# Reshaping an antibody Fv against a Bacillota N-acetyltransferase

The antibody covers a surface near the N-terminus of this N-acetyltransferase from Bacillota: the first strand, an acidic loop, the helix that follows, and neighbouring strands and turns. Every structure and binding outcome here comes from computation, not experiment.

Target: MIRKIEKDDKELFLRLTRAFYASPAVLHSVPDSYHTAVFEEMMRSDVYAEGYFLLADDGTVSGYALLAKTYSHEAGGLVVWIEEIYTAPEARGKGLGSEFFTFLEKRYGGVARRLRLETEPENERAEALYRRLGFEALGYRPFYKELNCDERNV

Starting Fv: VH: EVKLVESGGGLVQPGGSLRLACATSGFDFSEKMMSWVRQPPGKALEWLGFITDEENNGTTEYSASVKGRFTISRDNSQSSLYLQMNTLRAEDSATYYCARLTVDFGGPPSYWGQGTLVTVSA VL: DIVMTQSPSSLAVSAGEKVTMNCKSSQSLFKKLIDVNLLAWYQQKPGQSPKLLIYWASNRASGVPDRFTGSGSGTDFALTISSVQAEDLAVYYCKQSLSFPTFGGGTKLEIK

Structure prediction before any mutation:
Amino acid sequence: MIRKIEKDDKELFLRLTRAFYASPAVLHSVPDSYHTAVFEEMMRSDVYAEGYFLLADDGTVSGYALLAKTYSHEAGGLVVWIEEIYTAPEARGKGLGSEFFTFLEKRYGGVARRLRLETEPENERAEALYRRLGFEALGYRPFYKELNCDERNV
Amino acid sequence: EVKLVESGGGLVQPGGSLRLACATSGFDFSEKMMSWVRQPPGKALEWLGFITDEENNGTTEYSASVKGRFTISRDNSQSSLYLQMNTLRAEDSATYYCARLTVDFGGPPSYWGQGTLVTVSA
Amino acid sequence: DIVMTQSPSSLAVSAGEKVTMNCKSSQSLFKKLIDVNLLAWYQQKPGQSPKLLIYWASNRASGVPDRFTGSGSGTDFALTISSVQAEDLAVYYCKQSLSFPTFGGGTKLEIK
Repeated sequence: MIRKIEKDDKELFLRLTRAFYASPAVLHSVPDSYHTAVFEEMMRSDVYAEGYFLLADDGTVSGYALLAKTYSHEAGGLVVWIEEIYTAPEARGKGLGSEFFTFLEKRYGGVARRLRLETEPENERAEALYRRLGFEALGYRPFYKELNCDERNV
Repeated sequence: EVKLVESGGGLVQPGGSLRLACATSGFDFSEKMMSWVRQPPGKALEWLGFITDEENNGTTEYSASVKGRFTISRDNSQSSLYLQMNTLRAEDSATYYCARLTVDFGGPPSYWGQGTLVTVSA
Repeated sequence: DIVMTQSPSSLAVSAGEKVTMNCKSSQSLFKKLIDVNLLAWYQQKPGQSPKLLIYWASNRASGVPDRFTGSGSGTDFALTISSVQAEDLAVYYCKQSLSFPTFGGGTKLEIK
């Protein structure tokens, strides 16, 4: 089951994101304040970010997913990025990931032009899943540069 | 303010049927998971099952004690929750509460109705 | 199903006294994913519906007086009322939500 993250869910969200960033799937930690910042941004507006809890069939929380939204000239409209999907080890293999993709197609069908995600090149199992779900590889190489966003102003 | 009001309780014979209703207000009912809980006179609370919100297609789960006899349903256009009880037994005599669920991260139902009494007796 | 056992079944104390009641589960209620124990305490006054007091074993719900304290972990939990008031006359239930919820049998608190 998929449930949108709401204002009263702050403590649950922070516990889940801390668990994810402590897991082997994440190569580096982030400052704890980043978890609070993304929660506050999701509560302020759904323009940039949205979050969802992944629930087992008995209603118990089993993970979360985080979306980012962009507008793409190449896609001709809204693009929804699947930034993070985290499931507890004991909840894996139960179809929660596939359920989340089905949910996204229902929710954003006719609204968004494209779903996007990224995976490590070595992750053949994830790539096989995404191709089965109808994703195609893009030929672009991503690059990043850290900017100094510091609090001395405002 | 959140309000939950149960109705439809009463006296019924063993083997009979009864339909309970829960009228809700003060929140977006279609977005919330809902449940039923009962309490036999002088006994402990017993959780009966839940129904998911509209985005999760209103799927249901039941406790073993009522599975196959009770059906939880919802009418999102009327913000109402229902419990259809069939093949009633004396041990089904209880006060029945509807409740709005929180996320299951140790949060119990955050809002409860006042309850409706069901008595199963010859 | 996870079995919840409460003790004592009843007790009577004078106003202002401290009381502790216990709840034991048939298996650990610790949820590793979020690092909490999925145990709640409810108060049910005569003729009323249950009211949430404590969640995650030790967190007070909104509006609950600080004389109510939840403690414990794993399989052993306690509710303590530091200075019992007349309005605390109730049956107290523990509940697990690690799986399909189950309640304890209750502890009836009477004020002498």

Numbering runs sequentially along each chain. Antibody residues carry VH or VL, and unprefixed residues belong to the target. Each mutant is built on the running best, initially the starting Fv, and compared with it.

## Methionine in place of VH Phe50, tyrosine in place of VH Glu55, proline in place of VL Leu33

VH Phe50 packs on Met1 and Asp58, VH Glu55 on Phe103, and VL Leu33 among Leu16, Ser62, Tyr86 and Ala88. Together the replacements probably impair binding severely. No reliable pose emerges. Proline may distort CDR-L1, though the blame cannot be divided.

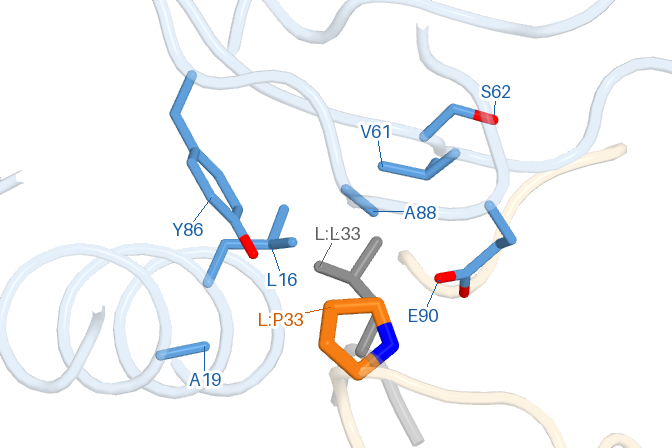
Proline (orange) in place of VL Leu33 (gray), with target residues including Leu16, Tyr86 and Ala88 in blue. Only one of the repeated predictions is pictured each time, with dashes for its possible hydrogen bonds; the text goes by what most predictions agree on, which may be fewer bonds.

## Threonine in place of VH Val103, asparagine in place of VH Asp104, threonine in place of VL Ile34

VH Val103 touches Arg3, Leu12 and Phe53, and VH Asp104 touches Thr60. VL Ile34 lies against Leu12, Arg15 and Leu16. The verdict on this trio: probable major impairment. The complex is uncertain, perhaps because two hydroxyls enter largely nonpolar surroundings.

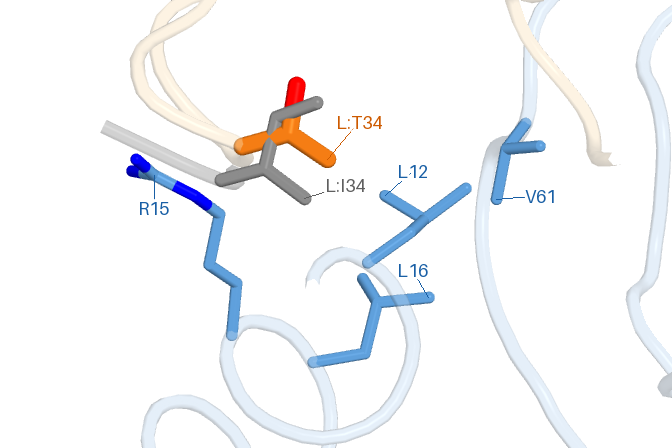
Threonine in place of VL Ile34, near Leu12, Arg15 and Leu16.

## Aspartate in place of VH Asn57, serine in place of VH Phe105, tyrosine in place of VL Leu98

VH Asn57 hydrogen-bonds to Lys106, VH Phe105 has no stable partner, and VL Leu98 grazes Thr60. What the set is predicted to do to binding is weaken it. Without a dependable pose, the contacts offer no explanation.

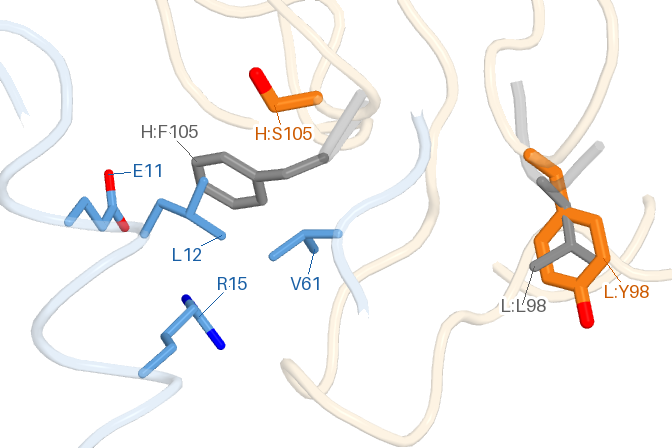
Serine in place of VH Phe105 and tyrosine in place of VL Leu98, with Leu12, Arg15 and Val61.

## Asparagine in place of VH Asp104, arginine in place of VH Phe105, lysine in place of VL Leu98

VH Asp104 rests on Thr60, which VL Leu98 only brushes, while VH Phe105 makes no lasting contact. The model says this mutant greatly weakens the interface. Its placement is unresolved. All three replacements shift the charge toward positive, which may unsettle the loops.

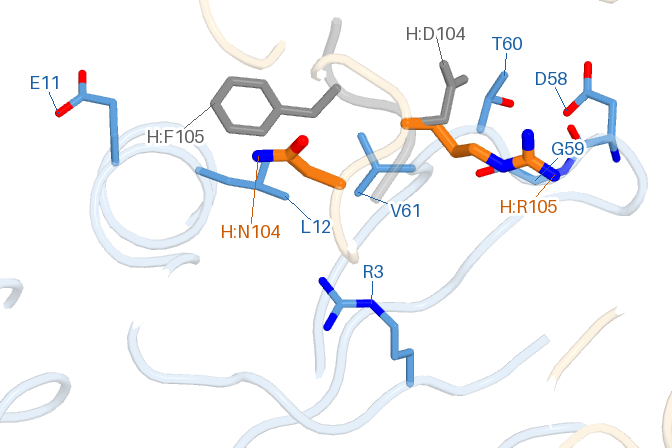
Arginine in place of VH Phe105 and asparagine in place of VH Asp104, overlaid on the earlier pose near Leu12, Thr60 and Val61.

## Phenylalanine in place of VH Met33, methionine in place of VH Val103, glutamine in place of VL Val36

VH Met33 skims Met1, Leu55 and Gly59, VH Val103 meets Arg3, Leu12 and Phe53, and VL Val36 leans on Arg15. In this mutant, the predicted interaction is weakened. No firm pose results. Each new side chain is larger, so crowding is plausible.

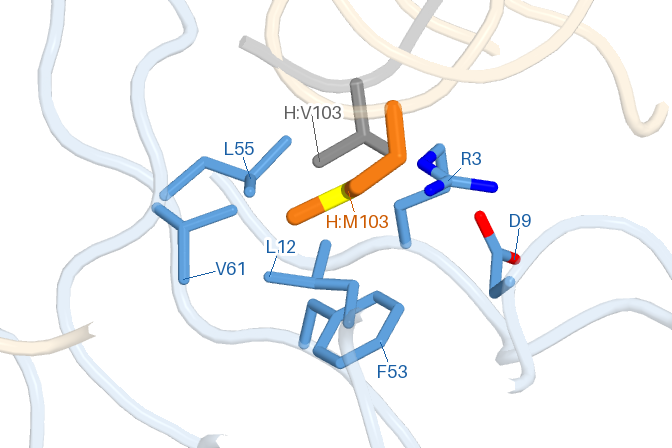
Methionine in place of VH Val103, near Arg3, Leu12 and Phe53.

## Glycine in place of VH Phe105, lysine in place of VL Leu33, glycine in place of VL Phe100

VL Leu33 fills the niche beside Leu16 and Tyr86. VL Phe100 just reaches Asp58, and VH Phe105 lacks a steady contact. These replacements probably impair binding badly. The model cannot settle on a complex. Burying lysine's charge could be costly, as could loosening two loops with glycine.

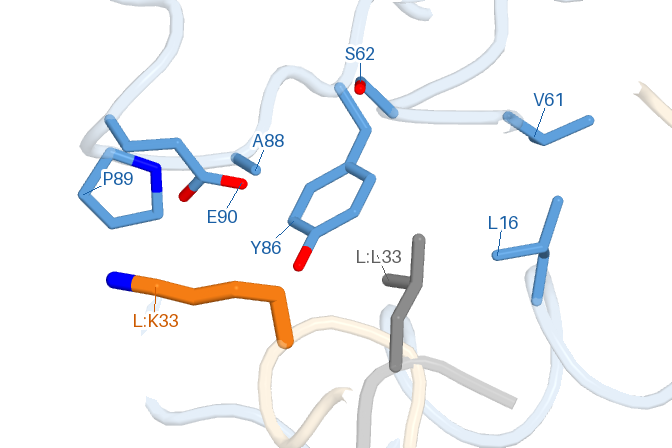
Lysine in place of VL Leu33, near Leu16, Tyr86 and Ala88.

## Isoleucine in place of VL Leu33, arginine in place of VL Phe100

VL Leu33 contacts Leu16, Ser62, Tyr86 and Ala88, whereas VL Phe100 hardly meets Asp58. For this pair on the target: probable steep impairment. No trustworthy pose appears. Isoleucine is as nonpolar as leucine but branches nearer the backbone, so shape may matter here.

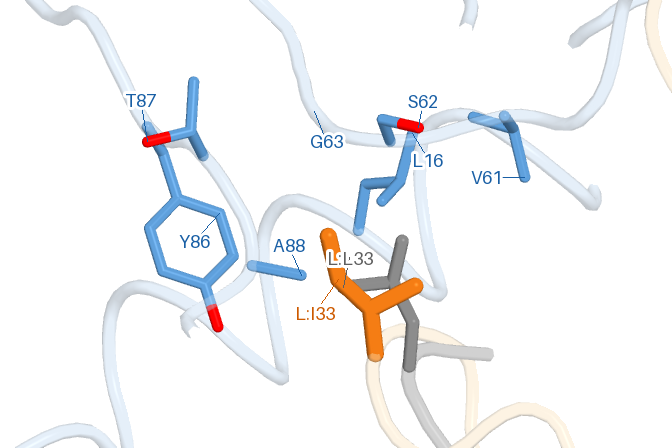
Isoleucine in place of VL Leu33, near Leu16, Ser62 and Tyr86.

## Alanine in place of VH Phe50, tyrosine in place of VL Val36

VH Phe50 covers Met1 and Asp58, and VL Val36 abuts Arg15. The expected effect on binding is to weaken it sharply. The docking is doubtful. Alanine may leave a gap over Met1, or tyrosine may crowd the helix.

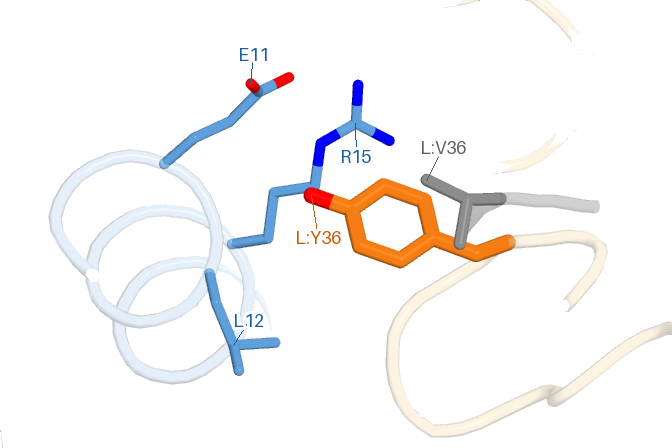
Tyrosine in place of VL Val36, near Glu11, Leu12 and Arg15.

## Aspartate in place of VH Asn57, leucine in place of VH Thr102, asparagine in place of VH Pro109

VH Asn57 hydrogen-bonds to Lys106, and neither CDR-H3 residue holds a steady contact. The model says this mutant strengthens the interface, and it becomes the running best.

VH Asp57 forms a salt bridge with Lys106, and VH Asn109 hydrogen-bonds to Asp8. VH Leu102 finds no stable partner, while VH Val103 loses Arg3 and Phe53. The new polar pairings plausibly outweigh that loss. The same aspartate appeared in a losing mutant, so its companions evidently matter.

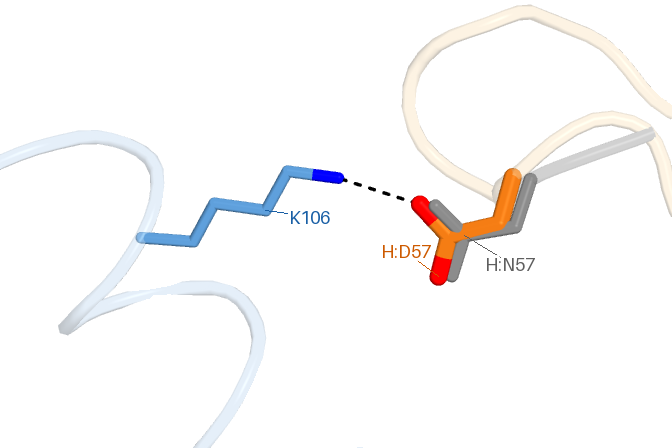
Aspartate in place of VH Asn57, beside Lys106.

## Phenylalanine in place of VL Leu33, aspartate in place of VL Ile34, isoleucine in place of VL Phe100

VL Leu33 occupies its niche, VL Ile34 touches Leu12, Arg15, Leu16 and Val61, and VL Phe100 now packs on Asp58. In this mutant, the computed interaction is much weakened. No convincing pose forms. A bulky ring and a carboxylate may both misfit the nonpolar patch.

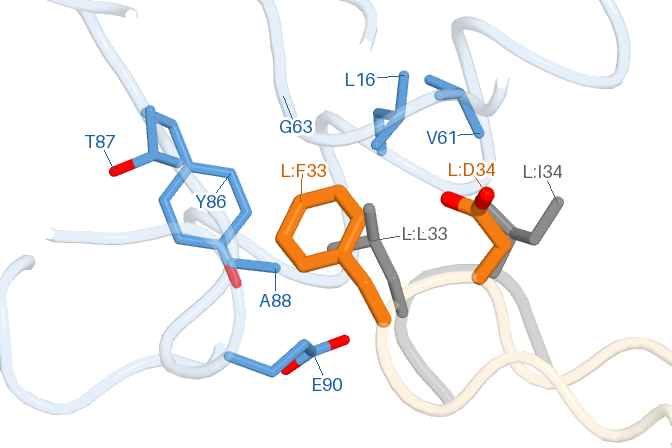
Phenylalanine in place of VL Leu33 and aspartate in place of VL Ile34, overlaid on the earlier pose near Leu16, Val61 and Tyr86.

## Serine in place of VH Asp53, tyrosine in place of VH Pro108, glutamine in place of VL Ile34

VH Asp53 grazes Ile2, VH Pro108 rests on Asp8, and VL Ile34 sits against the helix and Val61. The combination probably impairs binding heavily. The pose is unreliable. Like threonine and aspartate, glutamine may be too polar at VL 34, though none is tested alone.

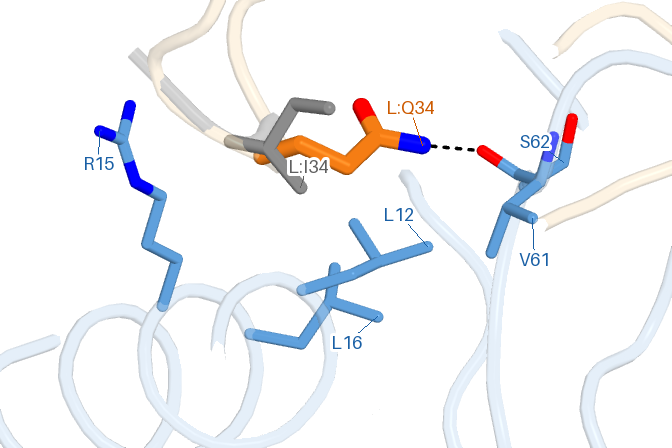
Glutamine in place of VL Ile34, near Leu12, Arg15, Leu16 and Val61.

## Leucines in place of VH Gly106 and VH Gly107

VH Gly106 brushes Asp8, and VH Gly107 has no regular partner. The outcome for two leucines: probable impairment. VH Leu106 packs on Val61 and VH Leu107 skims Asp8, but VL Lys31 loses its packing on Val61. One contact seems merely to displace another, and CDR-H3 may need glycine's flexibility.

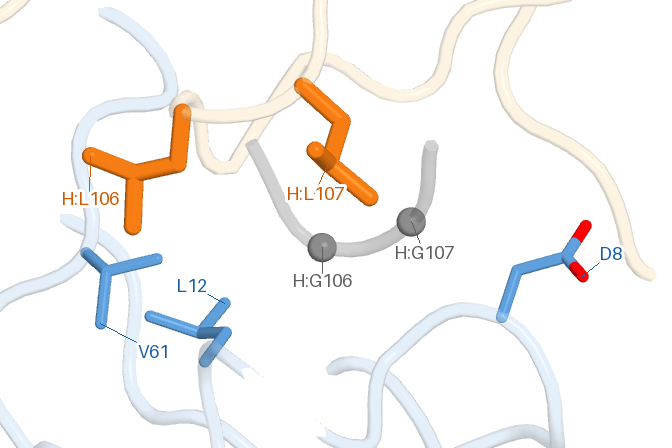
Leucines in place of VH Gly106 and VH Gly107 near Asp8, Leu12 and Val61, with the old binder overlaid on the new pose.

## Tyrosine in place of VH Glu55, serine in place of VH Phe105

VH Glu55 lies on Phe103, and VH Phe105 now lightly touches Leu12. What this pair is predicted to do to binding is strengthen it, giving a new running best.

VH Tyr55 packs on both Phe103 and Arg107, and VH Ser105 settles against Leu12. An aromatic ring suits phenyl and guanidinium neighbours, while serine may let CDR-H3 approach more closely. Both replacements appeared in losing mutants, where other changes may have masked any benefit.

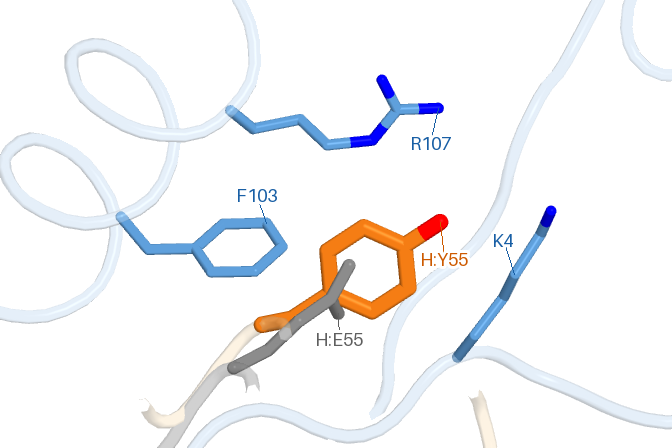
Tyrosine in place of VH Glu55, near Lys4, Phe103 and Arg107.

## Aspartate in place of VH Tyr55, glycine in place of VL Leu33, isoleucine in place of VL Phe100

VH Tyr55 spans Phe103 and Arg107, VL Leu33 adds Val61 to its usual partners, and VL Phe100 meets Asp58. The model says this mutant weakens the interface drastically. It yields no credible complex, plausibly because two well-packed side chains are stripped away.

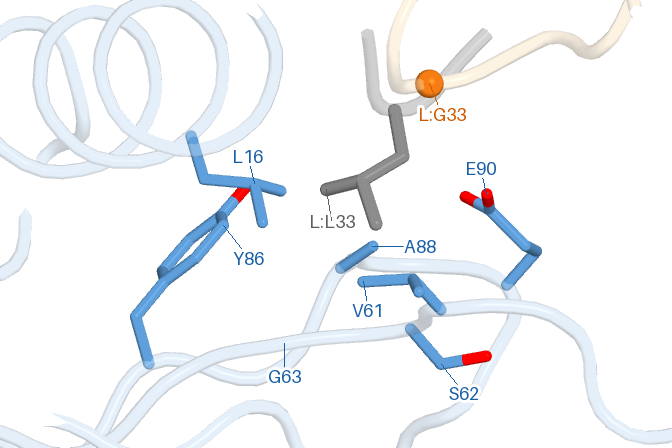
Glycine in place of VL Leu33, near Leu16, Val61 and Tyr86.

## Glycine in place of VH Asn56, threonine in place of VL Tyr55, arginine in place of VL Phe100

VH Asn56 packs on Met1 and Ile2 and hydrogen-bonds to the Ile2 backbone. The framework residue VL Tyr55 hydrogen-bonds to Glu11, and VL Phe100 packs on Asp58. In this mutant, the predicted interaction is greatly strengthened, making it the running best.

VH Gly56 bonds to Ile2 backbone to backbone. VH Asp53 gains packing on Arg3 and a hydrogen bond to the Lys4 backbone, and VH Phe50 reaches Gly59. Meanwhile VL Thr55 has no steady contact, VL Arg100 only grazes Asp58, and VH Lys32 loses its salt bridge with Glu6. Glycine may let CDR-H2 lie closer along the first strand, although its contribution is not isolated.

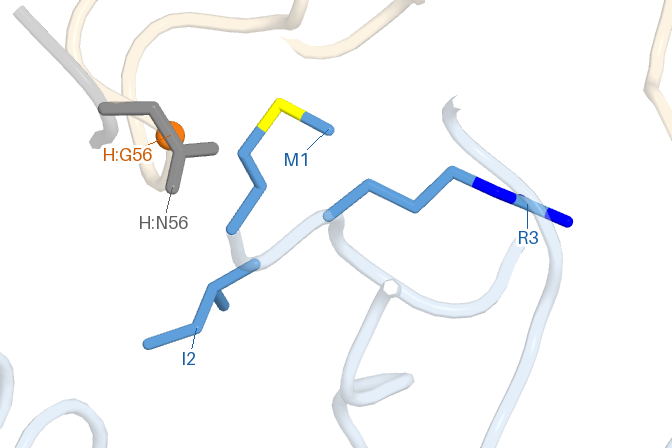
Glycine in place of VH Asn56, beside Met1, Ile2 and Arg3.

## Glutamate in place of VH Tyr55, arginine in place of VH Asn109, alanine in place of VL Leu98

VH Tyr55 now nestles among Lys4, Tyr52, Phe103 and Arg107. VH Asn109 hydrogen-bonds to Asp8, and VL Leu98 skirts Asp58 and Thr60. These replacements probably impair binding severely. No pose is secure. Although both new charges look complementary to nearby target residues, fit may count for more.

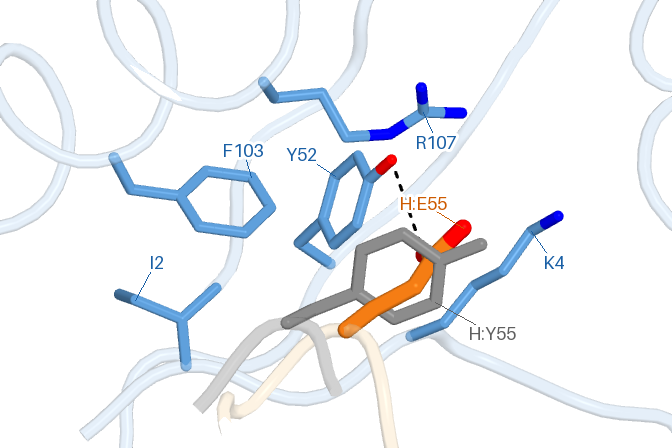
Glutamate in place of VH Tyr55, near Lys4, Tyr52, Phe103 and Arg107.

## Asparagine in place of VH Gly56, isoleucine in place of VH Thr59

VH Gly56 bonds to the Ile2 backbone, and VH Thr59 packs on Met1. For this pair on the target: probable major impairment.

VH Asn56 regains its former contacts and VL Lys31 packs on Val61, but VH Ile59 leaves Met1 and VH Leu102 loses packing on Glu6. VH Asp53 also gives up the Arg3 and Lys4 contacts that arrived with glycine, supporting the idea that a side chain at VH 56 holds the loop away.

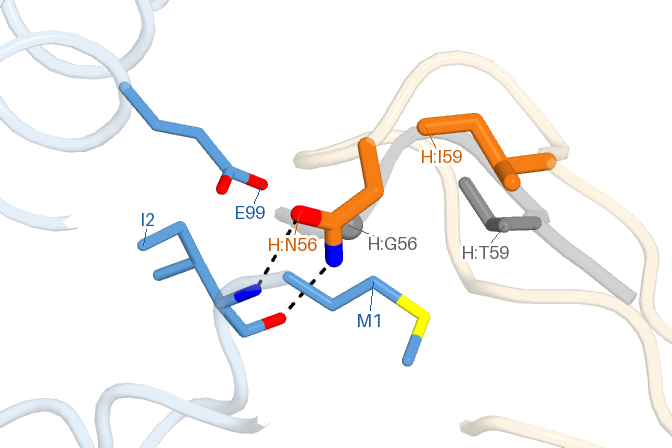
Asparagine in place of VH Gly56 and isoleucine in place of VH Thr59, near Met1 and Ile2.

## The final design

The overall best is the mutant that introduces VH Gly56. It carries VH Tyr55, Gly56, Asp57, Leu102, Ser105 and Asn109, plus VL Thr55 and Arg100. Its modelled interface is confident, and its predicted binding far exceeds that of the starting Fv.

Final Fv: VH: EVKLVESGGGLVQPGGSLRLACATSGFDFSEKMMSWVRQPPGKALEWLGFITDEYGDGTTEYSASVKGRFTISRDNSQSSLYLQMNTLRAEDSATYYCARLLVDSGGPNSYWGQGTLVTVSA VL: DIVMTQSPSSLAVSAGEKVTMNCKSSQSLFKKLIDVNLLAWYQQKPGQSPKLLITWASNRASGVPDRFTGSGSGTDFALTISSVQAEDLAVYYCKQSLSRPTFGGGTKLEIK

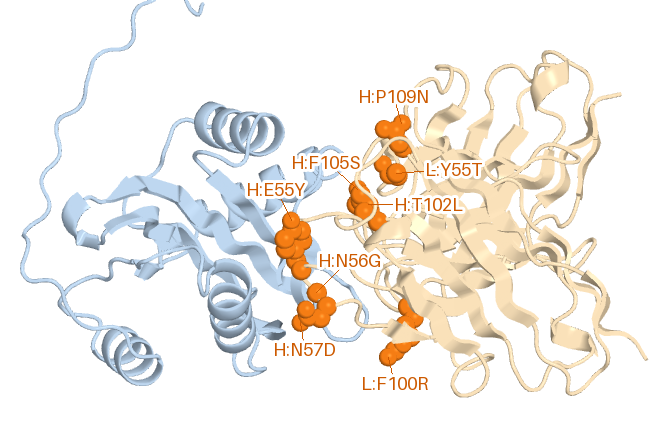
The final complex, with the target pale blue, the binder pale orange and the changed side chains as orange spheres.

## What this target wants from a binder

The predictions favor a CDR-H2 that hugs the first strand: glycine at VH 56 against Ile2, VH Asp53 at the Lys4 backbone, and VH Phe50 and VH Thr59 over Met1. Alongside, they favor an aromatic ring at VH 55 for Phe103 and Arg107, and an acid at VH 57 for Lys106.

The acidic loop is met by small polar side chains, with VH Ser105 and VH Asn109 hydrogen-bonding to Asp8, and by the original VH Arg100, which forms a salt bridge with Glu6. The patch around Leu12, Leu16 and Tyr86 appears to want the aliphatic VL Leu33 and VL Ile34, with VL Val36 on Arg15. Every mutant altering one of those three fares worse.

The predictions argue against polar or reshaped side chains on that patch, acids at VH 55, and bulk at VH 56, 106 and 107. Since all replacements come in groups, each single-position preference remains an inference.